Mutational analysis of a minibinder against a Zobellella Hpt domain

The target was an Hpt domain-containing protein from Zobellella. Such domains are helical bundles that typically relay phosphoryl groups in bacterial signalling.

Target sequence: MTDWHNLQSRLPLLDRSRLAHLRQDLGVEVVKGLLTLFIEDIRQQRQEVAQAFADRDYVRLSHSCHSLKSVCGSYGVLRCQFLSEKLEAAGRREDSERVSAMTPVLLQGLEALLEEMANEVGGG

The binder was a helical protein of 76 residues.

Starting sequence: SKRKEMKKELRKLLKALIRIFKKFGKDPFKEVAEAILKKAEDVSDDSDDSAKIQFAMFEAIPALVALFFRKIARQQ

Predicted starting complex, target first:
Amino acid sequence: MTDWHNLQSRLPLLDRSRLAHLRQDLGVEVVKGLLTLFIEDIRQQRQEVAQAFADRDYVRLSHSCHSLKSVCGSYGVLRCQFLSEKLEAAGRREDSERVSAMTPVLLQGLEALLEEMANEVGGG
Amino acid sequence: SKRKEMKKELRKLLKALIRIFKKFGKDPFKEVAEAILKKAEDVSDDSDDSAKIQFAMFEAIPALVALFFRKIARQQ
């Protein structure tokens, strides 16, 4: 328990150097548009994880985490990718104790990510 | 040249995506695709900037497509 807490807290939420390079090469409007679409996708996925957890639906939870792990990995969102991977595994094992401990941390990490991305869109 | 041929194929792909996004009523996706297409058309075929932009498009276009499919799968 404690080890995964420490590991996730050391991972970056957002790869700012990657965003800077995309902004330089494709322009501010393209990156703003992509971030806006990504924010909406993450918001919907966060809601789906929260609902599956509230319903104690570990199959649905694991599927949502698998999807979120893939999306986060594609965008270099390492902390949320790590958390999604661990929660997916806990859900597959039906490890209710780990699911209860990890889900709030993932939801909080996704909220922090959304706030950071909104700041990038709103003013840089 | 390979760079000029790749630009032509990327333009075709973006135009096809724009038609798809319009058909599904997904204007925010269409607008991003149009912005990428405009950037690609504004750059000289033979410049070093053209190679950098094509590489950036190989990162941006799959991201846009993945977000689109996730959006429509969730709403279907």

The site was almost entirely helical. It ran from target R18 and the Q24–G27 segment, along a largely nonpolar stretch (V30, G33, L34, L37, F38), to the polar D41, Q44, Q45 and E48, and also included E29, S67, V71, S74 and Y75. All structures and changes in binding came from computational prediction, and none was measured. Each variant was made from the working design, the best so far, and compared with it.

1. E59Y+R70K changed two residues in binder helix 3. E59 had formed a salt bridge with target R18, while R70 had paired with target D41, hydrogen-bonded to S67 and rested against V71. Adding these mutations was predicted to make binding far weaker, and no reliable complex emerged. Tyrosine lacks glutamate's charge and lysine offers fewer hydrogen bonds than arginine, so either could have contributed.

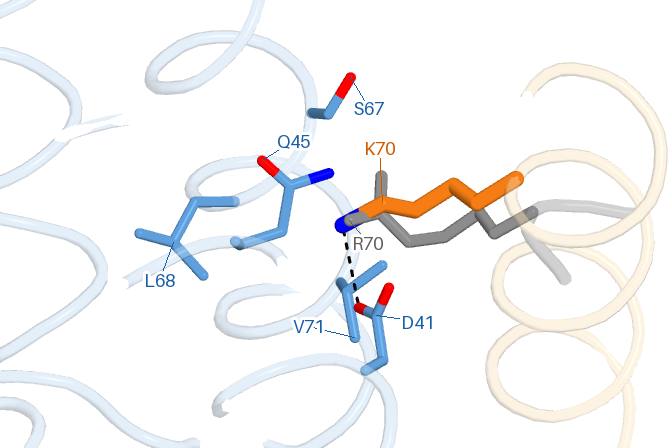
R70K near target D41, Q45, S67 and V71, with the old side chain gray, the new one orange and target residues blue. These views use one predicted model apiece and draw its polar contacts as dashes; the text counts only contacts that most of the models share.

2. I36Y+R70Y replaced the helix 2 isoleucine lying against target V30 and the arginine paired with target D41. The binder carrying them greatly underperformed the starting design in predicted binding, and its placement was uncertain. Tyrosine could not have kept the salt bridge, and a ring may also have crowded V30.

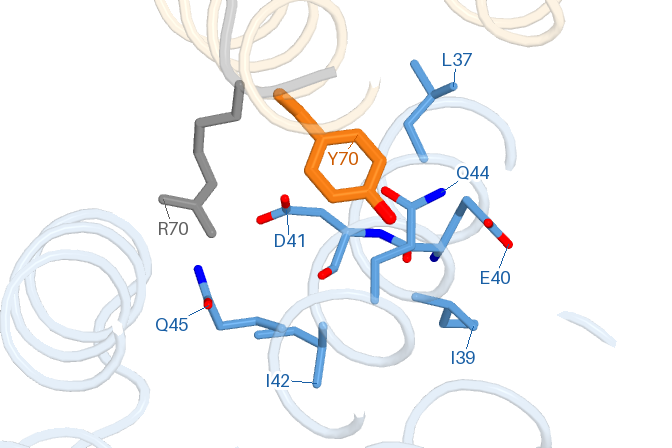
R70Y laid onto the earlier pose, near target L37, E40, D41 and Q44.

3. K52R+E59D+L67F+K71P fell in helix 3. The original residues had, respectively, grazed target D25, paired with R18, packed against L37, F38, D41 and Y75, and paired with E40. Per the model, the set probably lowered affinity sharply, leaving no trustworthy pose. Proline disrupts helical hydrogen bonding and was a plausible cause, though its effect was not isolated.

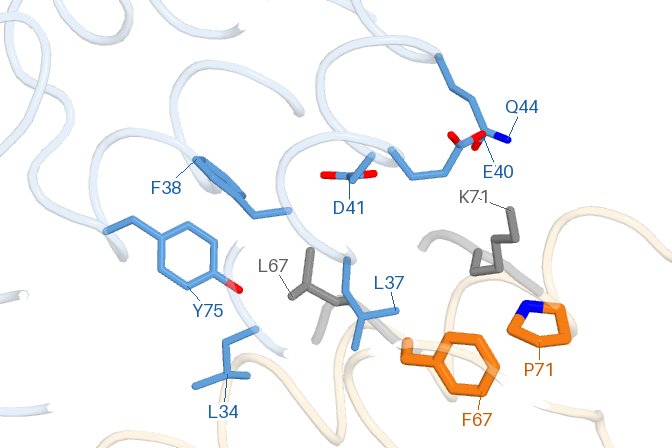
L67F and K71P laid onto the earlier pose, near target L37, F38, E40, D41 and Y75.

4. F29M+I53L altered the helix 2 phenylalanine resting on target L37 and a helix 3 isoleucine at the fringe of target D25 and L26. The pair yielded a much looser predicted binder that could not be docked with confidence. Both mutations kept a hydrophobic side chain, which suggested that shape mattered in at least one place.

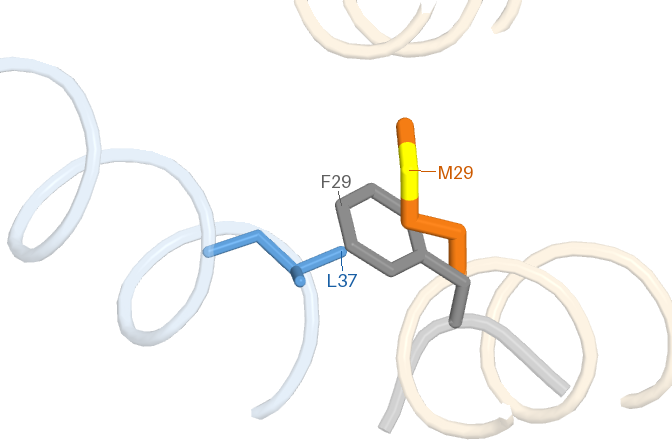
F29M beside target L37.

5. F29L+A60T again removed the ring from target L37, and enlarged a helix 3 alanine that had lightly touched target L26 and L34. Applied to the working design, it strongly disfavored predicted binding, and the model settled on no clear arrangement. Leucine may have covered L37 less well, or the branched, polar threonine may have suited its nonpolar surroundings poorly.

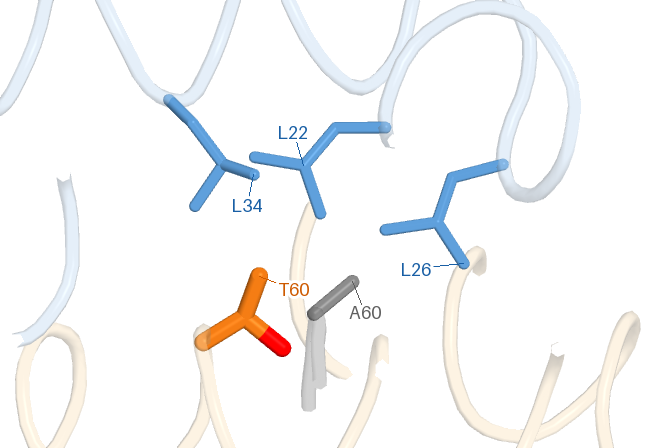
A60T near target L22, L26 and L34.

6. V32A+A63L+L64K+L67F reworked the middle of the interface. Binder V32 had lain against target G33 and L34, A63 had brushed Y75, L64 had contacted L34, and L67 had sat among L37, F38, D41 and Y75. Computed binding was far weaker than that of the working design, with no dependable pose. Shrinking one partner of target L34 and charging another offered a likely explanation.

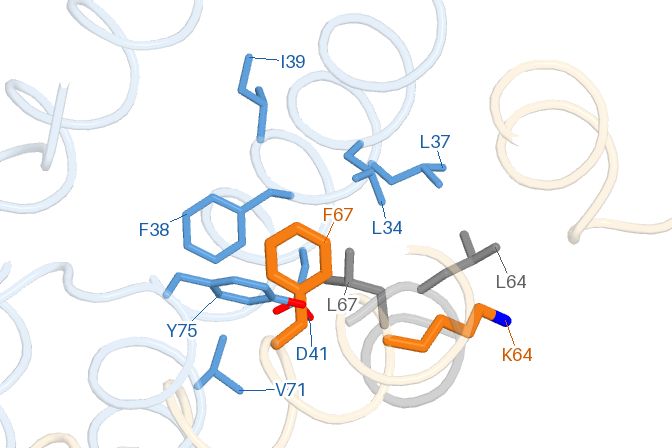
L67F and L64K laid onto the earlier pose, near target L34, L37, F38 and Y75.

7. L13Q+K39R changed a helix 1 leucine with no persistent target contact and a helix 2 lysine that had leaned on target L26. Adding the pair was expected to make binding much tighter, and this became the working design. Binder R39 retained the L26 contact and hydrogen-bonded to the backbone of target D25. Elsewhere, binder R70 gained a hydrogen bond to target Q45, and binder R74 exchanged one to Q44 for one to the D41 backbone. Arginine's guanidinium group plausibly anchored this end of the site, although an indirect contribution from Q13, still without steady contact, could not be excluded.

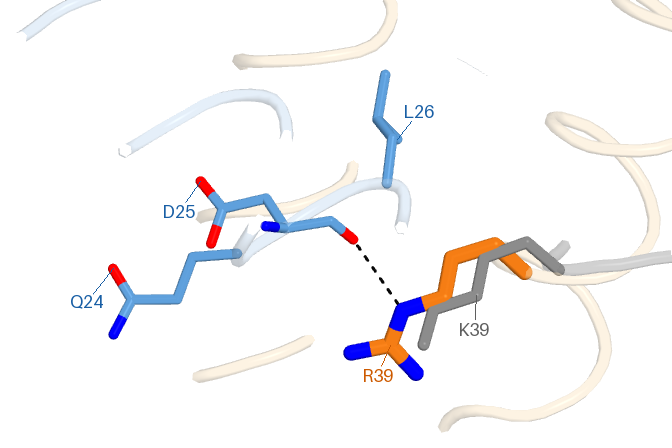
K39R beside target Q24, D25 and L26.

8. P28K+L67F replaced a helix 2 proline just touching target L37 and the leucine set against target L37, F38, D41 and Y75. This binder fell far short of the working design in predicted binding and had no credible pose. Proline may have helped shape the start of helix 2, but the two mutations could not be judged separately.

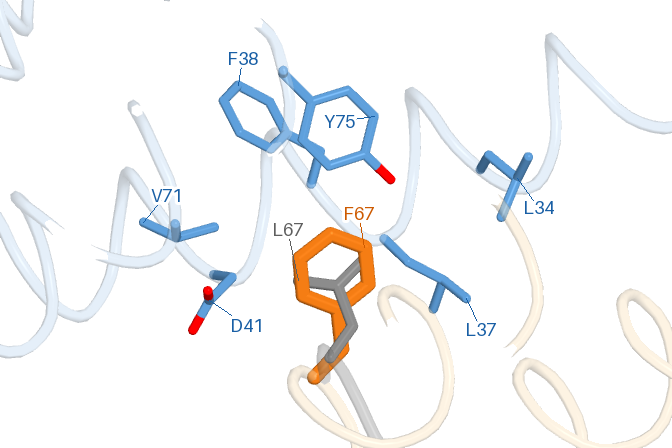
L67F among target L34, L37, F38, D41, V71 and Y75.

9. F29Y+V32Y+A63L+R70H altered the binder residues facing, in order, target L37, G33 and L34, Y75, and the group of D41, Q45, S67 and V71. According to the model, affinity probably dropped steeply, and the binding mode was unresolved. Tyrosine may have been too large opposite G33, and the short, mostly neutral histidine was unlikely to reproduce arginine's polar network.

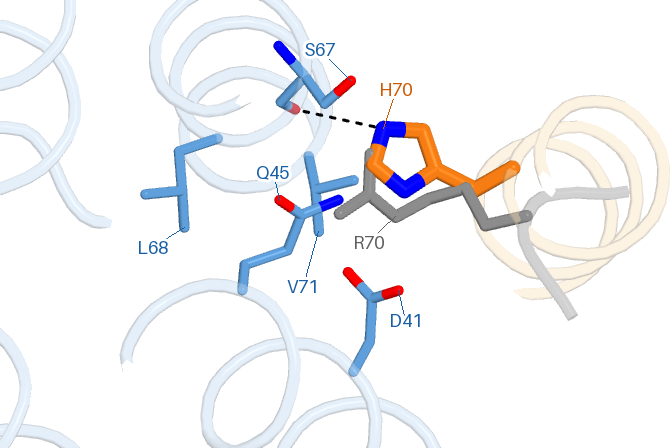
R70H near target D41, Q45, S67 and V71.

10. A35N+K71R changed two peripheral binder residues, which had made only glancing contact with target V30 and E40, respectively. The mutations yielded a far looser predicted binder. N35 skimmed target E29 and V30, and R71 formed a salt bridge with target E40, while binder R74 lost its hydrogen bond to the D41 backbone. These small changes did not explain the size of the decline.

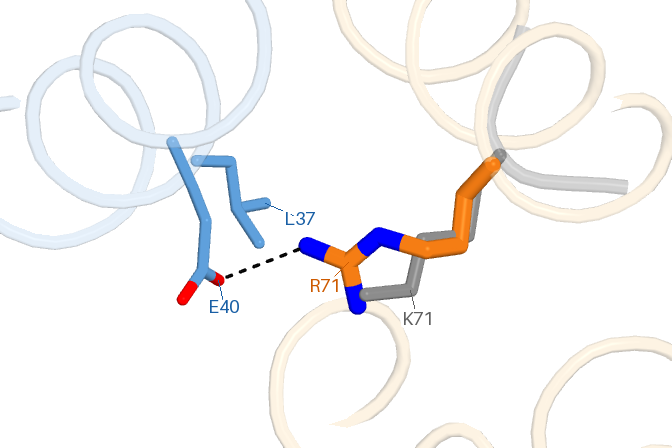
K71R near target L37 and E40.

11. K52H+A56Y modified helix 3 where the lysine had grazed target D25 and the alanine had fitted against L26. The combination heavily disfavored binding in the prediction, and no convincing complex was found. A tyrosine in the space of a methyl group may have held the helix away from target L26.

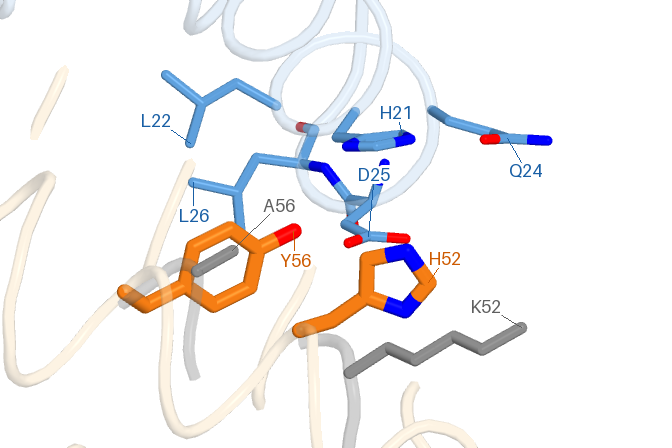
A56Y and K52H laid onto the earlier pose, near target L22, Q24, D25 and L26.

12. V32L+L64I exchanged aliphatic residues that had both contacted target L34, with V32 also covering G33. Modelled binding was much weaker than that of the working design. L32 reached further, to target V30 and L37, and I64 stayed on L34. The binder gained contacts around target Q24–L26, but lost the R18 salt bridge, the packing on F38 and R70's hydrogen bond to Q45. The altered shapes may have shifted the helices into a poorer overall fit.

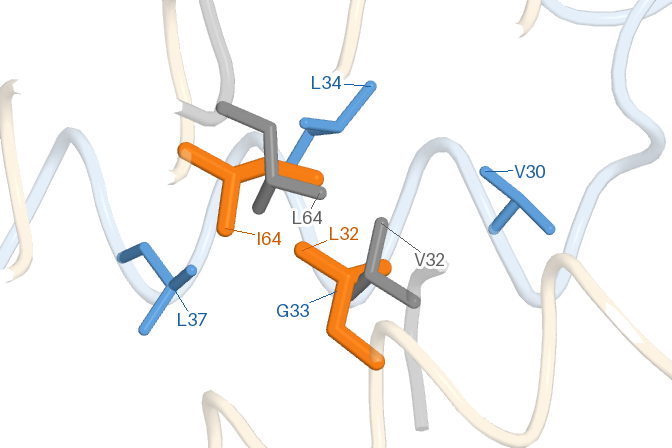
V32L and L64I near target V30, G33, L34 and L37.

13. P28N+L64G replaced the proline bordering target L37 and the leucine lying on target L34. Adding them was predicted to weaken binding greatly, and the binder's position became uncertain. Glycine removes a hydrophobic side chain and tends to destabilize helices, though the loss of proline could also have mattered.

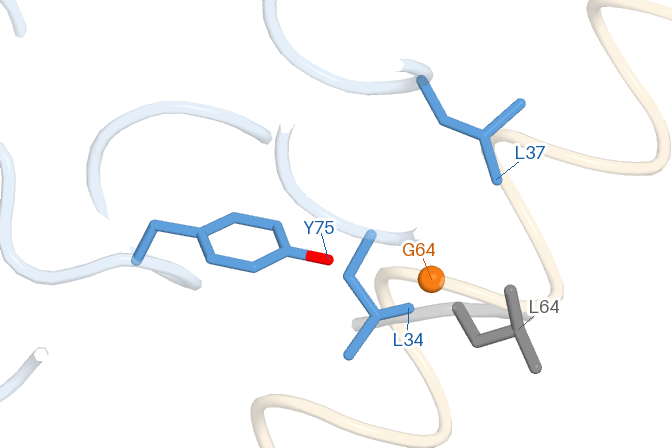
L64G near target L34, L37 and Y75.

14. V32T+S44D+E59D+A63N involved the valine over target G33 and L34, a loop serine without lasting contact, the glutamate against target R18 and L22, and the alanine on target Y75. This binder underperformed the working design in predicted binding. T32 kept the valine's contacts and added target L37, and N63 hydrogen-bonded to target S74, but neither D44 nor D59 steadily engaged the target. Packing by binder L64 on L34 and by L67 on F38 also lapsed. Aspartate was probably too short to reach R18, and threonine may have been too polar for its patch.

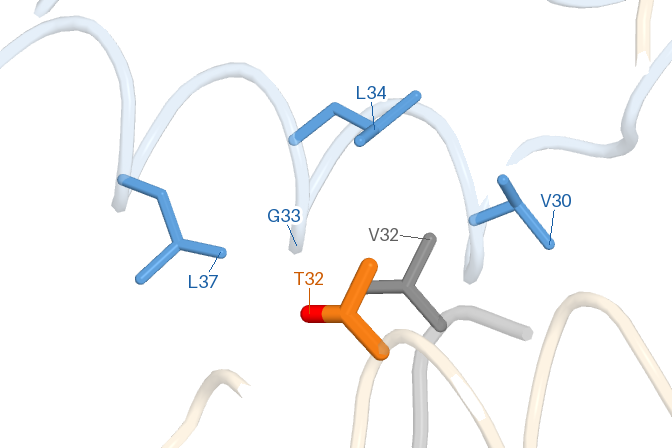
V32T near target V30, G33, L34 and L37.

15. F29H+A35G+K52Q+M57W changed the ring on target L37 and three binder residues in light contact with target V30, D25 and L26, respectively. Per the model, the set probably reduced affinity severely, giving no reliable pose. A more polar ring, a glycine within a helix and a bulky tryptophan were all possible causes.

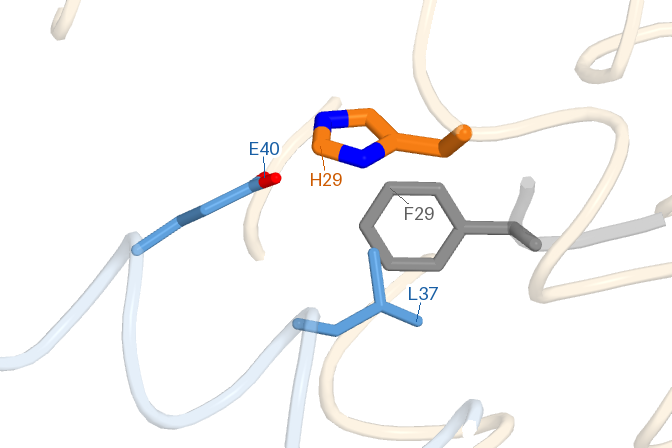
F29H laid onto the earlier pose, near target L37 and E40.

16. L67S+R74D replaced the leucine among target L37, F38, D41 and Y75, and an arginine that had paired with target D41 and E48 and contacted Q44 and Q45. The result was a much looser predicted binder. The new serine only brushed target L37 and D41, the aspartate hardly reached Q44, and binder R70 lost its hydrogen bonds to target Q45 and S67. Serine probably left the hydrophobic patch unfilled, while aspartate brought negative charge to an acidic surface.

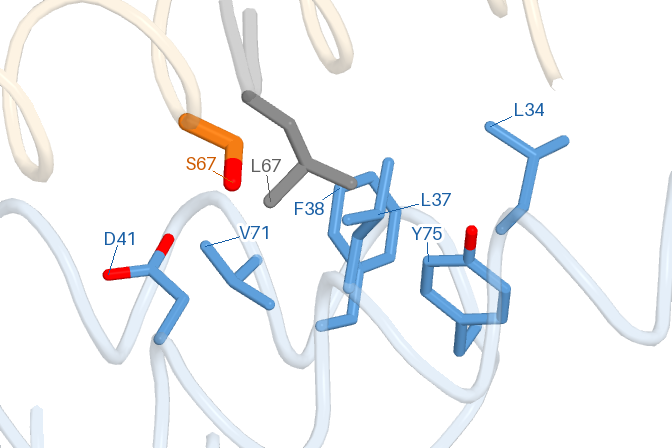
Binder L67S among target L34, L37, F38, D41, V71 and Y75.

17. R39E+E59F changed the arginine engaging target L26 and the D25 backbone, and the glutamate paired with target R18. Applied to the working design, it strongly disfavored computed binding. E39 still touched target L26 and F59 settled against L22 and L26, but both polar interactions vanished, as did the contact of binder A56 with L26. Glutamate could not donate arginine's hydrogen bond and may have been repelled by target D25.

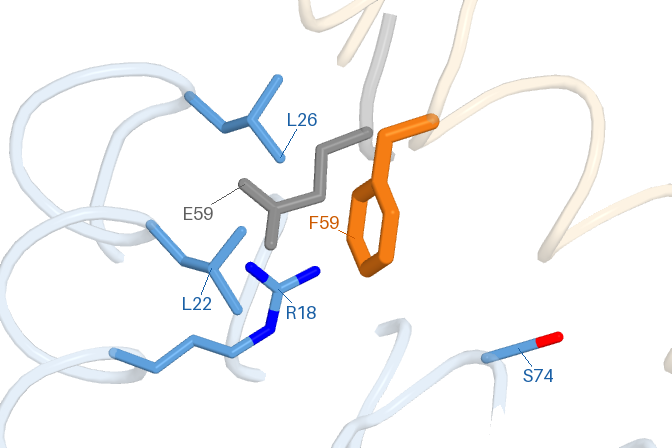
E59F near target R18, L22, L26 and S74.

18. K26A+K38R+A63D+L67F changed a loop lysine and a helix 2 lysine, neither in steady target contact, along with the alanine on target Y75 and the leucine against L37, F38, D41 and Y75. Predicted binding was stronger than that of the working design, which this variant replaced. Binder R38 formed a salt bridge with target E29, D63 hydrogen-bonded to target S74, and F67 packed against target L37, F38, D41 and V71, while A26 stayed uninvolved. The new interactions apparently outweighed losses that included the R18 salt bridge and the contact of binder L64 with L34. L67F had also appeared in variants 3, 6 and 8, so either their other mutations were responsible for those declines or the ring needed suitable neighbors.

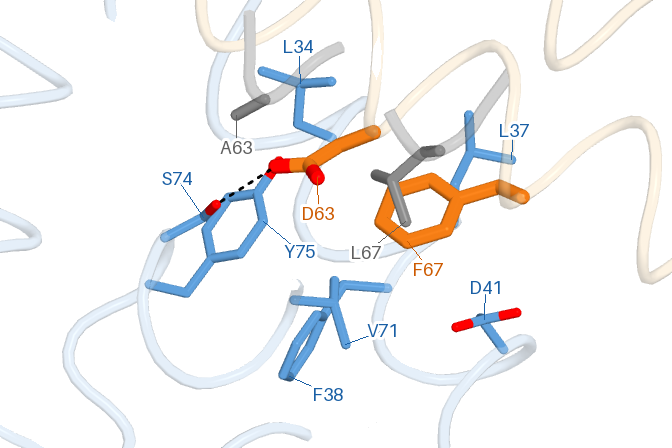
L67F and A63D near target L37, F38, D41, V71, S74 and Y75.

19. K52R+R74W lay toward opposite ends of helix 3, where the lysine now rested on target D25 and the arginine touched Q44 and hydrogen-bonded to Q47. Adding the pair was expected to tighten binding, and it was retained. R52 added a salt bridge to its contact with target D25, and W74 spread across target D41, Q44, Q45 and E48. The broad indole probably covered the aliphatic parts of these polar side chains, though the gain could not be assigned to either mutation alone.

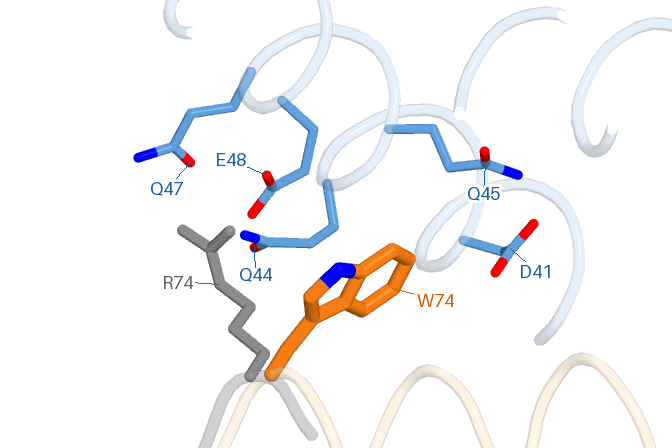
R74W near target D41, Q44, Q45, Q47 and E48.

Variant 19 was the best design overall, with a confidently modelled interface and far stronger predicted binding than the start. It carried L13Q+K26A+K38R+K39R+K52R+A63D+L67F+R74W.

Final sequence: SKRKEMKKELRKQLKALIRIFKKFGADPFKEVAEAILRRAEDVSDDSDDSARIQFAMFEAIPDLVAFFFRKIAWQQ

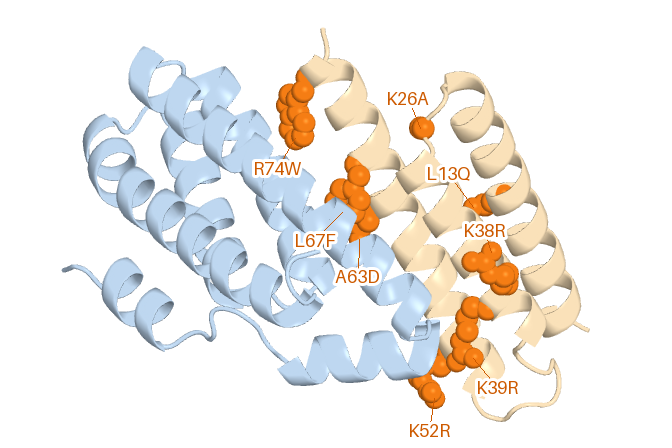
The final complex, with the target pale blue, the binder pale orange and side chains that differ from the start as orange spheres.

The predictions favored a hydrophobic center flanked by specific polar contacts, although every inference rested on combined mutations. The center comprised binder F29 on target L37, V32 over G33 and L34, I36 on V30, a small A56 and M57 against L26, and F67 against L37, F38 and V71. At one end, arginines at binder positions 38, 39 and 52 suited target E29, the Q24–D25 backbone and the D25 side chain. Further along, the predictions favored an aspartate at binder 63 for target S74, an arginine at 70 for D41, and a tryptophan at 74 across Q44, Q45 and E48.

Every variant that replaced binder P28, F29, V32, E59, L64 or R70 was predicted to bind less well, even though the E59 salt bridge itself proved dispensable. The predictions also argued against acidic residues at binder 39 and 74, large rings at 32, 36 and 56, a small polar residue at 67, and proline or glycine within the contacting helices.